# Mutants of a nanobody against a Magnetovibrio ribosomal subunit interface protein

A helical leucine, bracketed by acidic residues, lay at the centre of the site on the target, a ribosomal subunit interface protein from Magnetovibrio. All structures and binding effects described here came from computation rather than measurement.

Target: MQVPVQVSFHGCDHSDAIQSLILDRIDKIEAKYGRFTHCRVVVELPHKSPTQGKLFHINIDMGVPGSGDIVHHDRGQNPAHEDVHVALRDAFGAVENQLDKVLTKRRDEQRKAVS

Starting nanobody: EVQLVESGGGLVQAGGSLRLFCAASGFTASGYQIAWLRQAPGKRREWVALISKRGYTLYADSVKDRFTISRDNAKNTVSLQMNSLKPEDTAIYFCARKEGPDYDLWGQGTQVTVSS

Co-folded model of the target and the binder:
């Protein structure tokens, strides 16, 4: 099984630890929600602002079979995202919340069909 | 008891191909992320490729499209197919197991030498 996965670092150095953590989260998503068609994760440190610190932005694009893509793009200025681990947790949490909604909708439609 | 053993290294001319093997014993390879890293003389050890528990693969930009990491669950091995080799690929290649953010088990390494 070789679903395309891409992990990129923009404006910051590559990190083996962060890359491994991302891949572990992708494995967990597949285990819980089933196969996806692709996944692209960008870890970005877009600008060094003298007033707002160095905030990581995490962008995730994930293809869901039978549905449209799930897209999460950080735009905010959350100060907790100076910690890349927090930024990643929040981003994948948002993706999982979107996946939960898709799964709940499919289950409700299947239940109506059986009843 | 628990170990990783690399093999398949050697001397090859530029443009050639080589396949490395990493045999896991004492644990199931598919229960962990397994990586290939390399260390050239006088340089820091660098990550080359990674395979996840479920089989997702990632590559360093310098080897992308030339190297392929794969896992054979029946043989409990991870391999690295290296094509279009360049002298810059000359290094000792290590396989390593990830436990959380860190590598907790290393092979002894296998030498790959690419001549021009």
């Amino acid at each position: 099984m070789q679903v395309p996965v891409q992990v990129s670092f923009h404006g910051c150095d590559h990190s083996d630890a962060i890359q491994s953590l991302i891949l572990d989260r992708i494995d967990k998503i597949e285990a819980k929600y089933g196969r996806f068609t692709h996944c692209r994760v960008v870890v970005e440190l877009p600008h060094k602002s003298p007033t707002q610190g160095k905030l990581f932005h995490i962008n995730i694009d994930m293809g869901v079979p039978g549905s449209g893509d799930i897209v999460h793009h950080d735009r905010g200025q959350n100060p907790a995202h100076e910690d890349v681990h927090v930024a990643l947790r929040d981003a994948f949490g948002a993706v999982e919340n979107q996946l939960d909604k898709v799964l709940t909708k499919r289950r409700d439609e299947q239940r109506k069909a059986v009843s | 008891e628990v170990q990783l053993v690399e093999s398949g290294g050697g001397l090859v001319q530029a443009g050639g191909s080589l396949r490395l093997f990493c045999a896991a014993s004492g644990f199931t390879a598919s229960g962990y992320q397994i990586a290939w890293l390399r260390q050239a003389p006088g340089k820091r050890r660098e990550w080359v490729a990674l395979i996840s528990k479920r089989g997702y693969t990632l590559y360093a930009d310098s080897v992308k499209d030339r190297f392929t990491i794969s896992r054979d669950n029946a043989k409990n091995t991870v391999s690295l197919q290296m094509n279009s080799l360049k002298p810059e690929d000359t290094a000792i290649y290590f396989c390593a197991r990830k436990e959380g953010p860190d590598y907790d088990l290393w092979g002894q390494g296998t030498q790959v030498t690419v001549s021009s």

Numbering is sequential along each chain, and residues belong to the nanobody unless assigned to the target. The starting design was the first running best. Its CDR2 covered that leucine, target L23, and reached the neighbouring strand.

## L to A at position 50, S to T at position 52

The predicted outcome for engagement of the target was a large loss. L50 and S52 had both rested against target L23, and S52 had hydrogen-bonded to target D27. No reliable pose emerged, but alanine may have left a gap, or threonine's methyl may have crowded the helix.

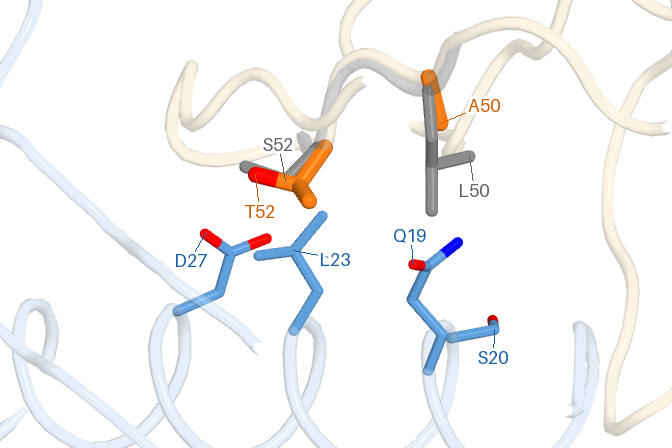
Alanine 50 and threonine 52 on the earlier pose near target L23 and D27, with old side chains gray, new ones orange and target residues blue. Here and below, any dashes link polar atoms that lie close in one sampled model; the discussion ignores those that don't recur across predictions.

## L to K at position 50, S to L at 52, T to V at 57, P to F at 101

Binding-wise, this mutant was predicted to be severely impaired, and it could not be placed with confidence. Lysine would bring charge beside hydrophobic target L23, and leucine would remove the hydroxyl facing target D27. T57 and P101 had only grazed the target.

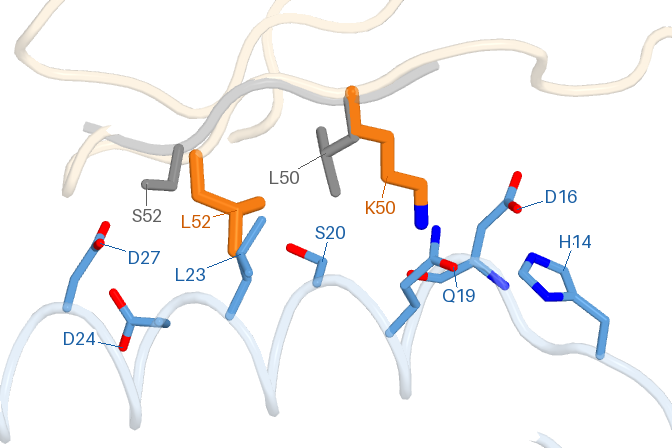
Lysine 50 and leucine 52 on the earlier pose near target S20, L23 and D27.

## Q to L at position 33, R to N at 54

Under these mutations, predicted affinity fell sharply. Q33 in CDR1 had hydrogen-bonded to target S20, and R54 had formed a salt bridge with target E30. Neither replacement could reproduce its predecessor's interaction, though the uncertain pose left the cause open.

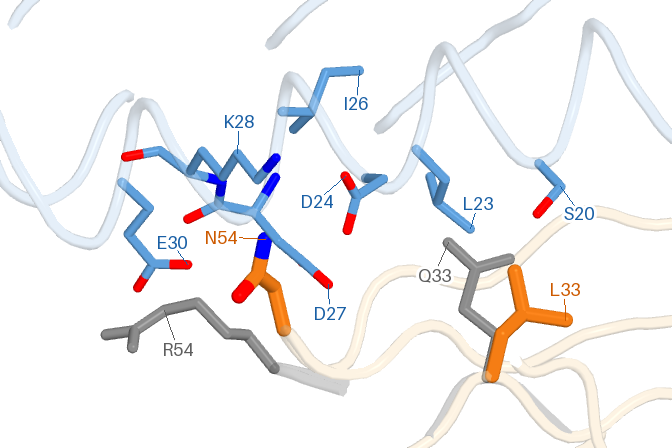
Leucine 33 and asparagine 54 on the earlier pose near target S20, D27 and E30.

## K to T at position 53, R to Y at 54, Y to V at 56, L to I at 58

The modelled interface became much weaker, with no dependable pose. Y56 had filled a patch formed by target V3, V5, I26 and F36 while hydrogen-bonding to target E30. L58 had bridged the target's strand and helix. The beta-branched replacements may have fitted these surfaces poorly.

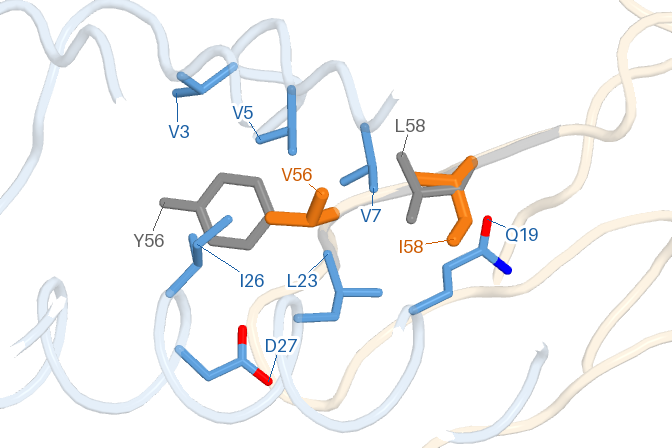
Valine 56 and isoleucine 58 on the earlier pose near target V5, L23 and I26.

## L to W at position 50, K to Y at 98

The computed result was a heavy loss of engagement. L50 had lain against target L23, and K98 in CDR3 against target S20. Aromatic rings were plausibly too bulky so near the helix, but no trustworthy pose showed this.

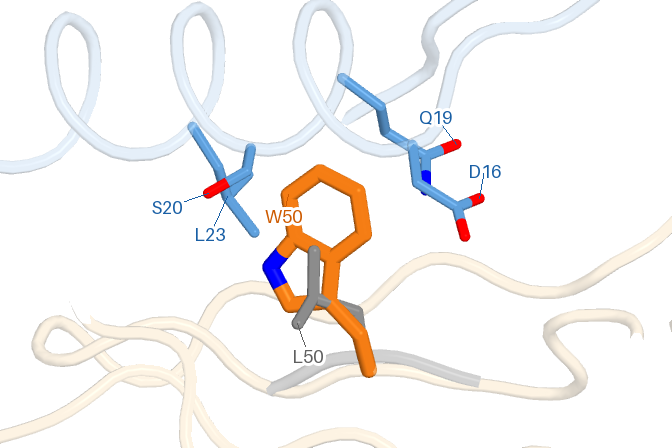
Tryptophan 50 on the earlier pose near target Q19, S20 and L23.

## S to T at position 52, K to R at 53, G to S at 55, L to M at 58

Predicted binding was badly impaired, and the pose was unresolved. G55 had made no lasting contact, and K53 had bonded to target D27 through its backbone, which arginine could also do. Suspicion therefore fell on positions 52 and 58, both bordering target L23.

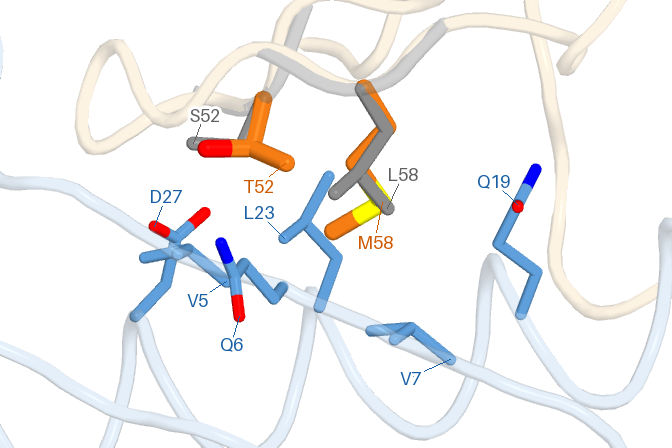
Threonine 52 and methionine 58 on the earlier pose near target V7, L23 and D27.

## R to L at position 54, G to S at 55

Under this pair, predicted affinity went up. L54 gave up the salt bridge but still lay against target D27 and E30. S55 added a backbone hydrogen bond to target Q2, and G100 added one to target S20. The salt bridge thus appeared dispensable, although neither mutation could be credited alone. This mutant became the running best.

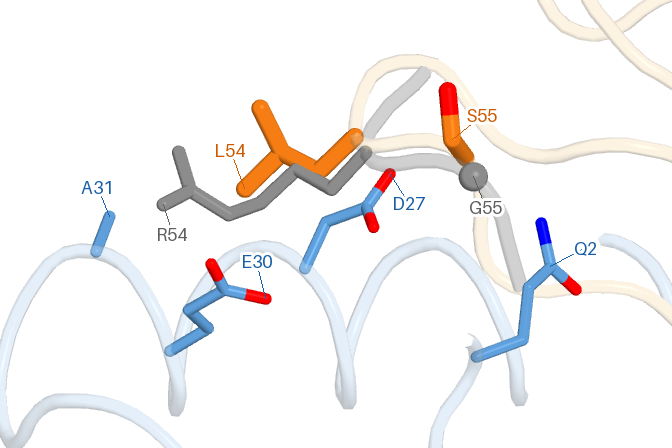
Leucine 54 and serine 55 near target Q2, D27 and E30.

## Q to Y at position 33, S to E at 52, Y to L at 56, L to S at 58

The interface was predicted to become far weaker, and no convincing pose was found. Glutamate would put a negative charge beside target D27, and serine would strip hydrophobic cover from target V5, V7 and L23. The side chains bonding to target S20, D24 and E30 were also replaced.

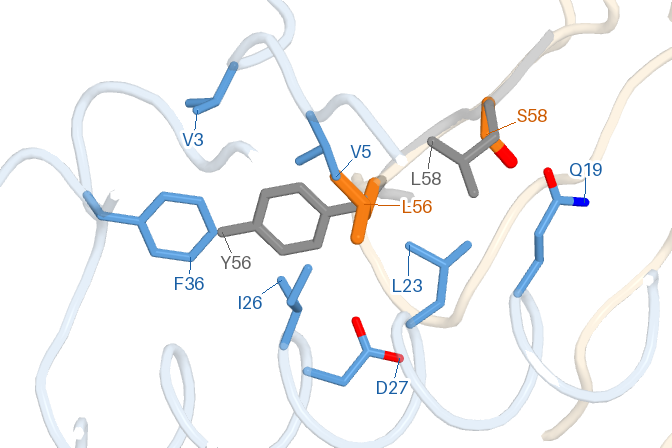
Leucine 56 and serine 58 on the earlier pose near target V5, L23 and F36.

## Y to N at position 56, T to A at 57, K to V at 98, P to A at 101

The predicted outcome for engagement was an improvement. N56 lost most of the tyrosine's packing but still touched target V5 and hydrogen-bonded to both target D27 and E30, suggesting that a compact donor suited these carboxylates. A101 reached target L21 as well as A17, whereas A57 and V98 only brushed the target. Y59 gained a hydrogen bond to target Q2, and G100 lost its bond. All four mutations entered the running best, their separate contributions unknown.

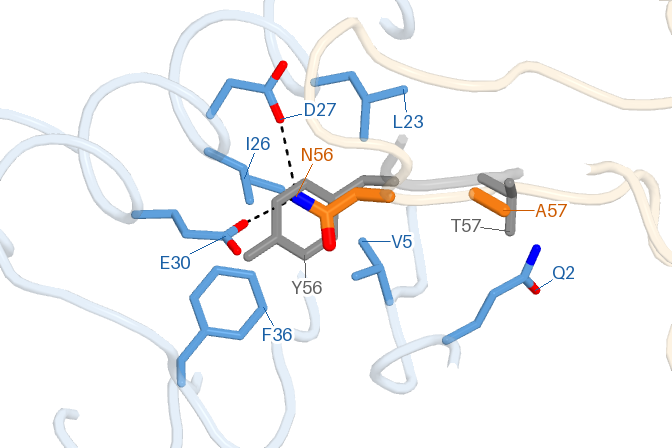
Asparagine 56 and alanine 57 near target V5, D27 and E30.

## G to D at position 31, I to M at 34, E to R at 99, G to D at 100

Binding-wise, this mutant was computed to be essentially unchanged, and it was not kept. None of these CDR1 and CDR3 positions touched the target steadily, before or after. The bonds from Y59 and I69 to target Q2 disappeared without evident cost.

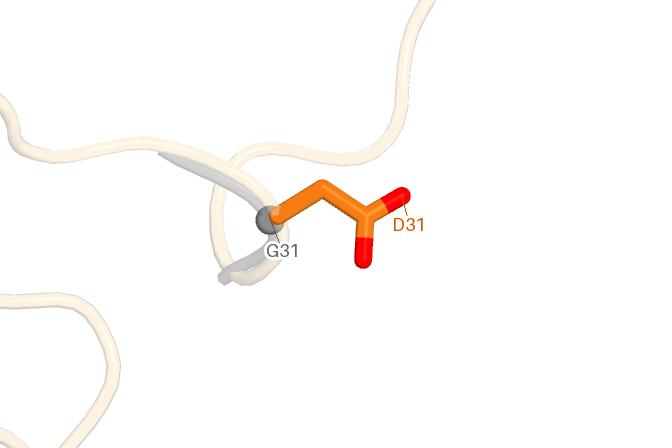
Aspartate 31, with no target residue close enough to be drawn.

## S to D at position 52, Y to I at 59, V to I at 98, Y to R at 103

Expected affinity dropped steeply, leaving no reliable pose. Aspartate probably repelled target D27, where serine had offered a hydrogen bond. The tyrosines bonding to target Q2 and D16 were removed as well, so the cause was not isolated.

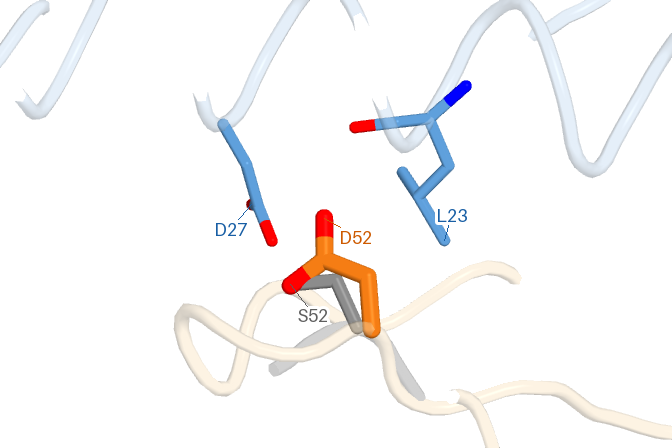
Aspartate 52 on the earlier pose near target L23 and D27.

## G to D at position 31, E to R at 99

The modelled interface became neither appreciably stronger nor weaker. Both positions again stayed clear of the target, which probably explained their tolerance of altered charge. The running best was retained.

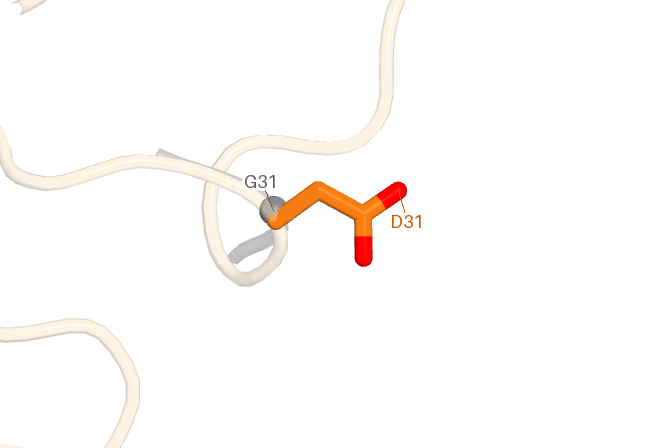
Aspartate 31 in this mutant, with no target residue within drawing range.

## L to M at position 50, S to Y at 55

The predicted outcome was a loss. M50 kept leucine's contacts with target S20 and L23, while Y55 lost serine's light touch on target Q2. The Y59 and I69 bonds to target Q2 also vanished, but that had been tolerated earlier, so the contacts did not fully explain the decline.

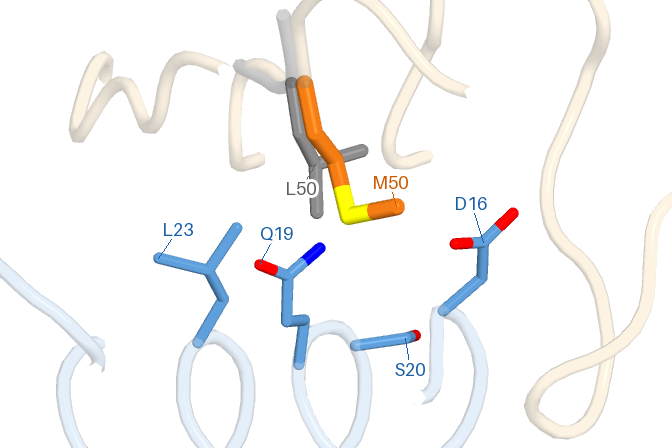
Methionine 50 near target Q19, S20 and L23.

## L to F at position 54, L to G at 58, Y to S at 59, V to L at 98

Computed binding was greatly impaired, and the pose was uncertain. Glycine removed the side chain spanning target V5, Q6, V7, Q19 and L23, plausibly leaving a cavity. The contacts of L54 with target D27 and E30, and of Y59 with target Q2, may also have suffered.

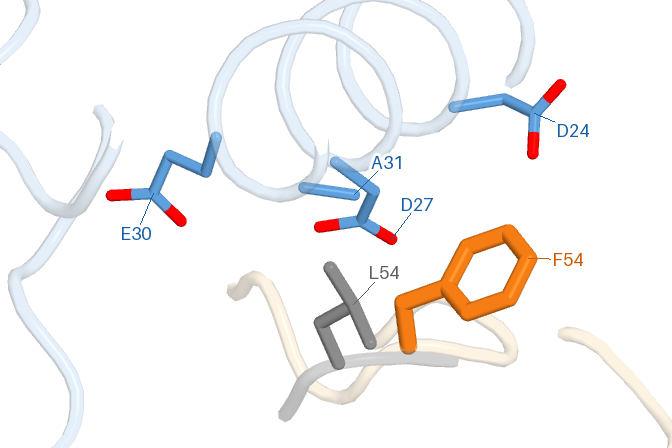
Phenylalanine 54 on the earlier pose near target D27, E30 and A31.

## S to K at position 52, K to H at 53, L to N at 54, V to T at 98

Predicted affinity went down substantially, with no credible pose. S52, K53 and L54 had all hydrogen-bonded to target D27, the latter two through backbone. Lysine at 52 offered a complementary charge but may have been too long for this turn.

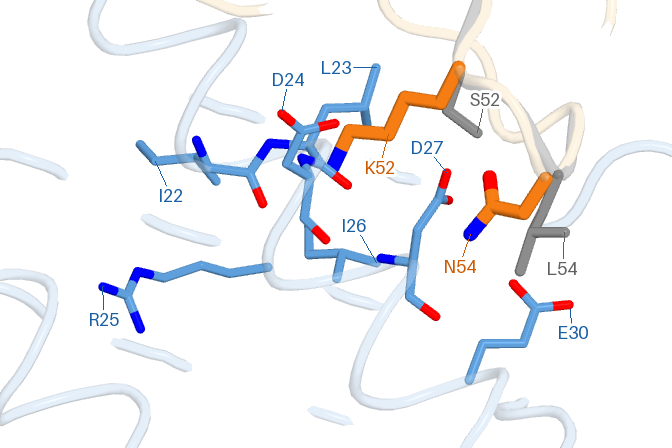
Lysine 52 and asparagine 54 on the earlier pose near target L23, D27 and E30.

## A to S at position 29, N to R at 56

The predicted interface became much weaker. Position 29 remained out of contact, making position 56 the likelier cause. R56 reached target F36 and formed a salt bridge with target E30, and K53 gained one with target D24. However, asparagine's bond to target D27 was lost, as were the contacts of L54 with target E30 and Y59 with target Q2. Added charge pairing apparently did not compensate for a poorer fit.

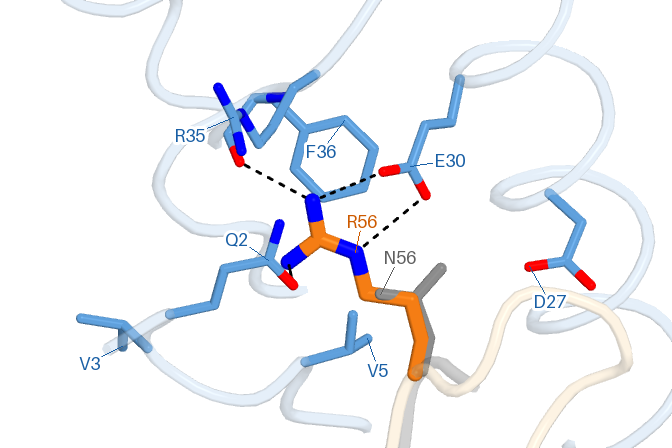
Arginine 56 near target V5, D27, E30 and F36.

## The final design and the target's preferences

The best design overall carried L54, S55, N56, A57, V98 and A101. It was predicted to bind far better than the start, with a confidently modelled interface.

Final nanobody: EVQLVESGGGLVQAGGSLRLFCAASGFTASGYQIAWLRQAPGKRREWVALISKLSNALYADSVKDRFTISRDNAKNTVSLQMNSLKPEDTAIYFCARVEGADYDLWGQGTQVTVSS

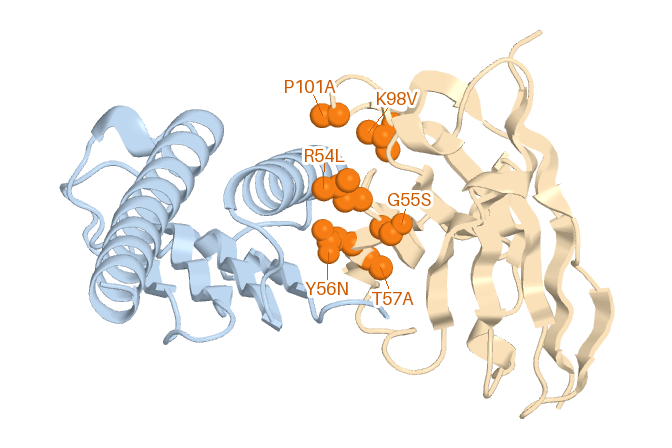
The final complex, with the target pale blue, the nanobody pale orange and mutated side chains as orange spheres.

The predictions favored leucines at positions 50 and 58 around target L23, and a small hydroxyl at 52 facing target D27. Every mutant altered at these positions fared worse, though always alongside other mutations. They also favored leucine at 54 and a compact hydrogen-bond donor at 56, against target D27 and E30. Along the rest of the helix, Q33 bonded to target S20 and D24, framework W47 covered target H14, D16 and Q19, A101 met target A17 and L21, and Y103 bonded to target D16.

The predictions argued against bulk or charge at 50 and 52, against shrinking 58, and against pursuing a salt bridge with arginine at 56. Changing charges away from the interface brought no predicted benefit.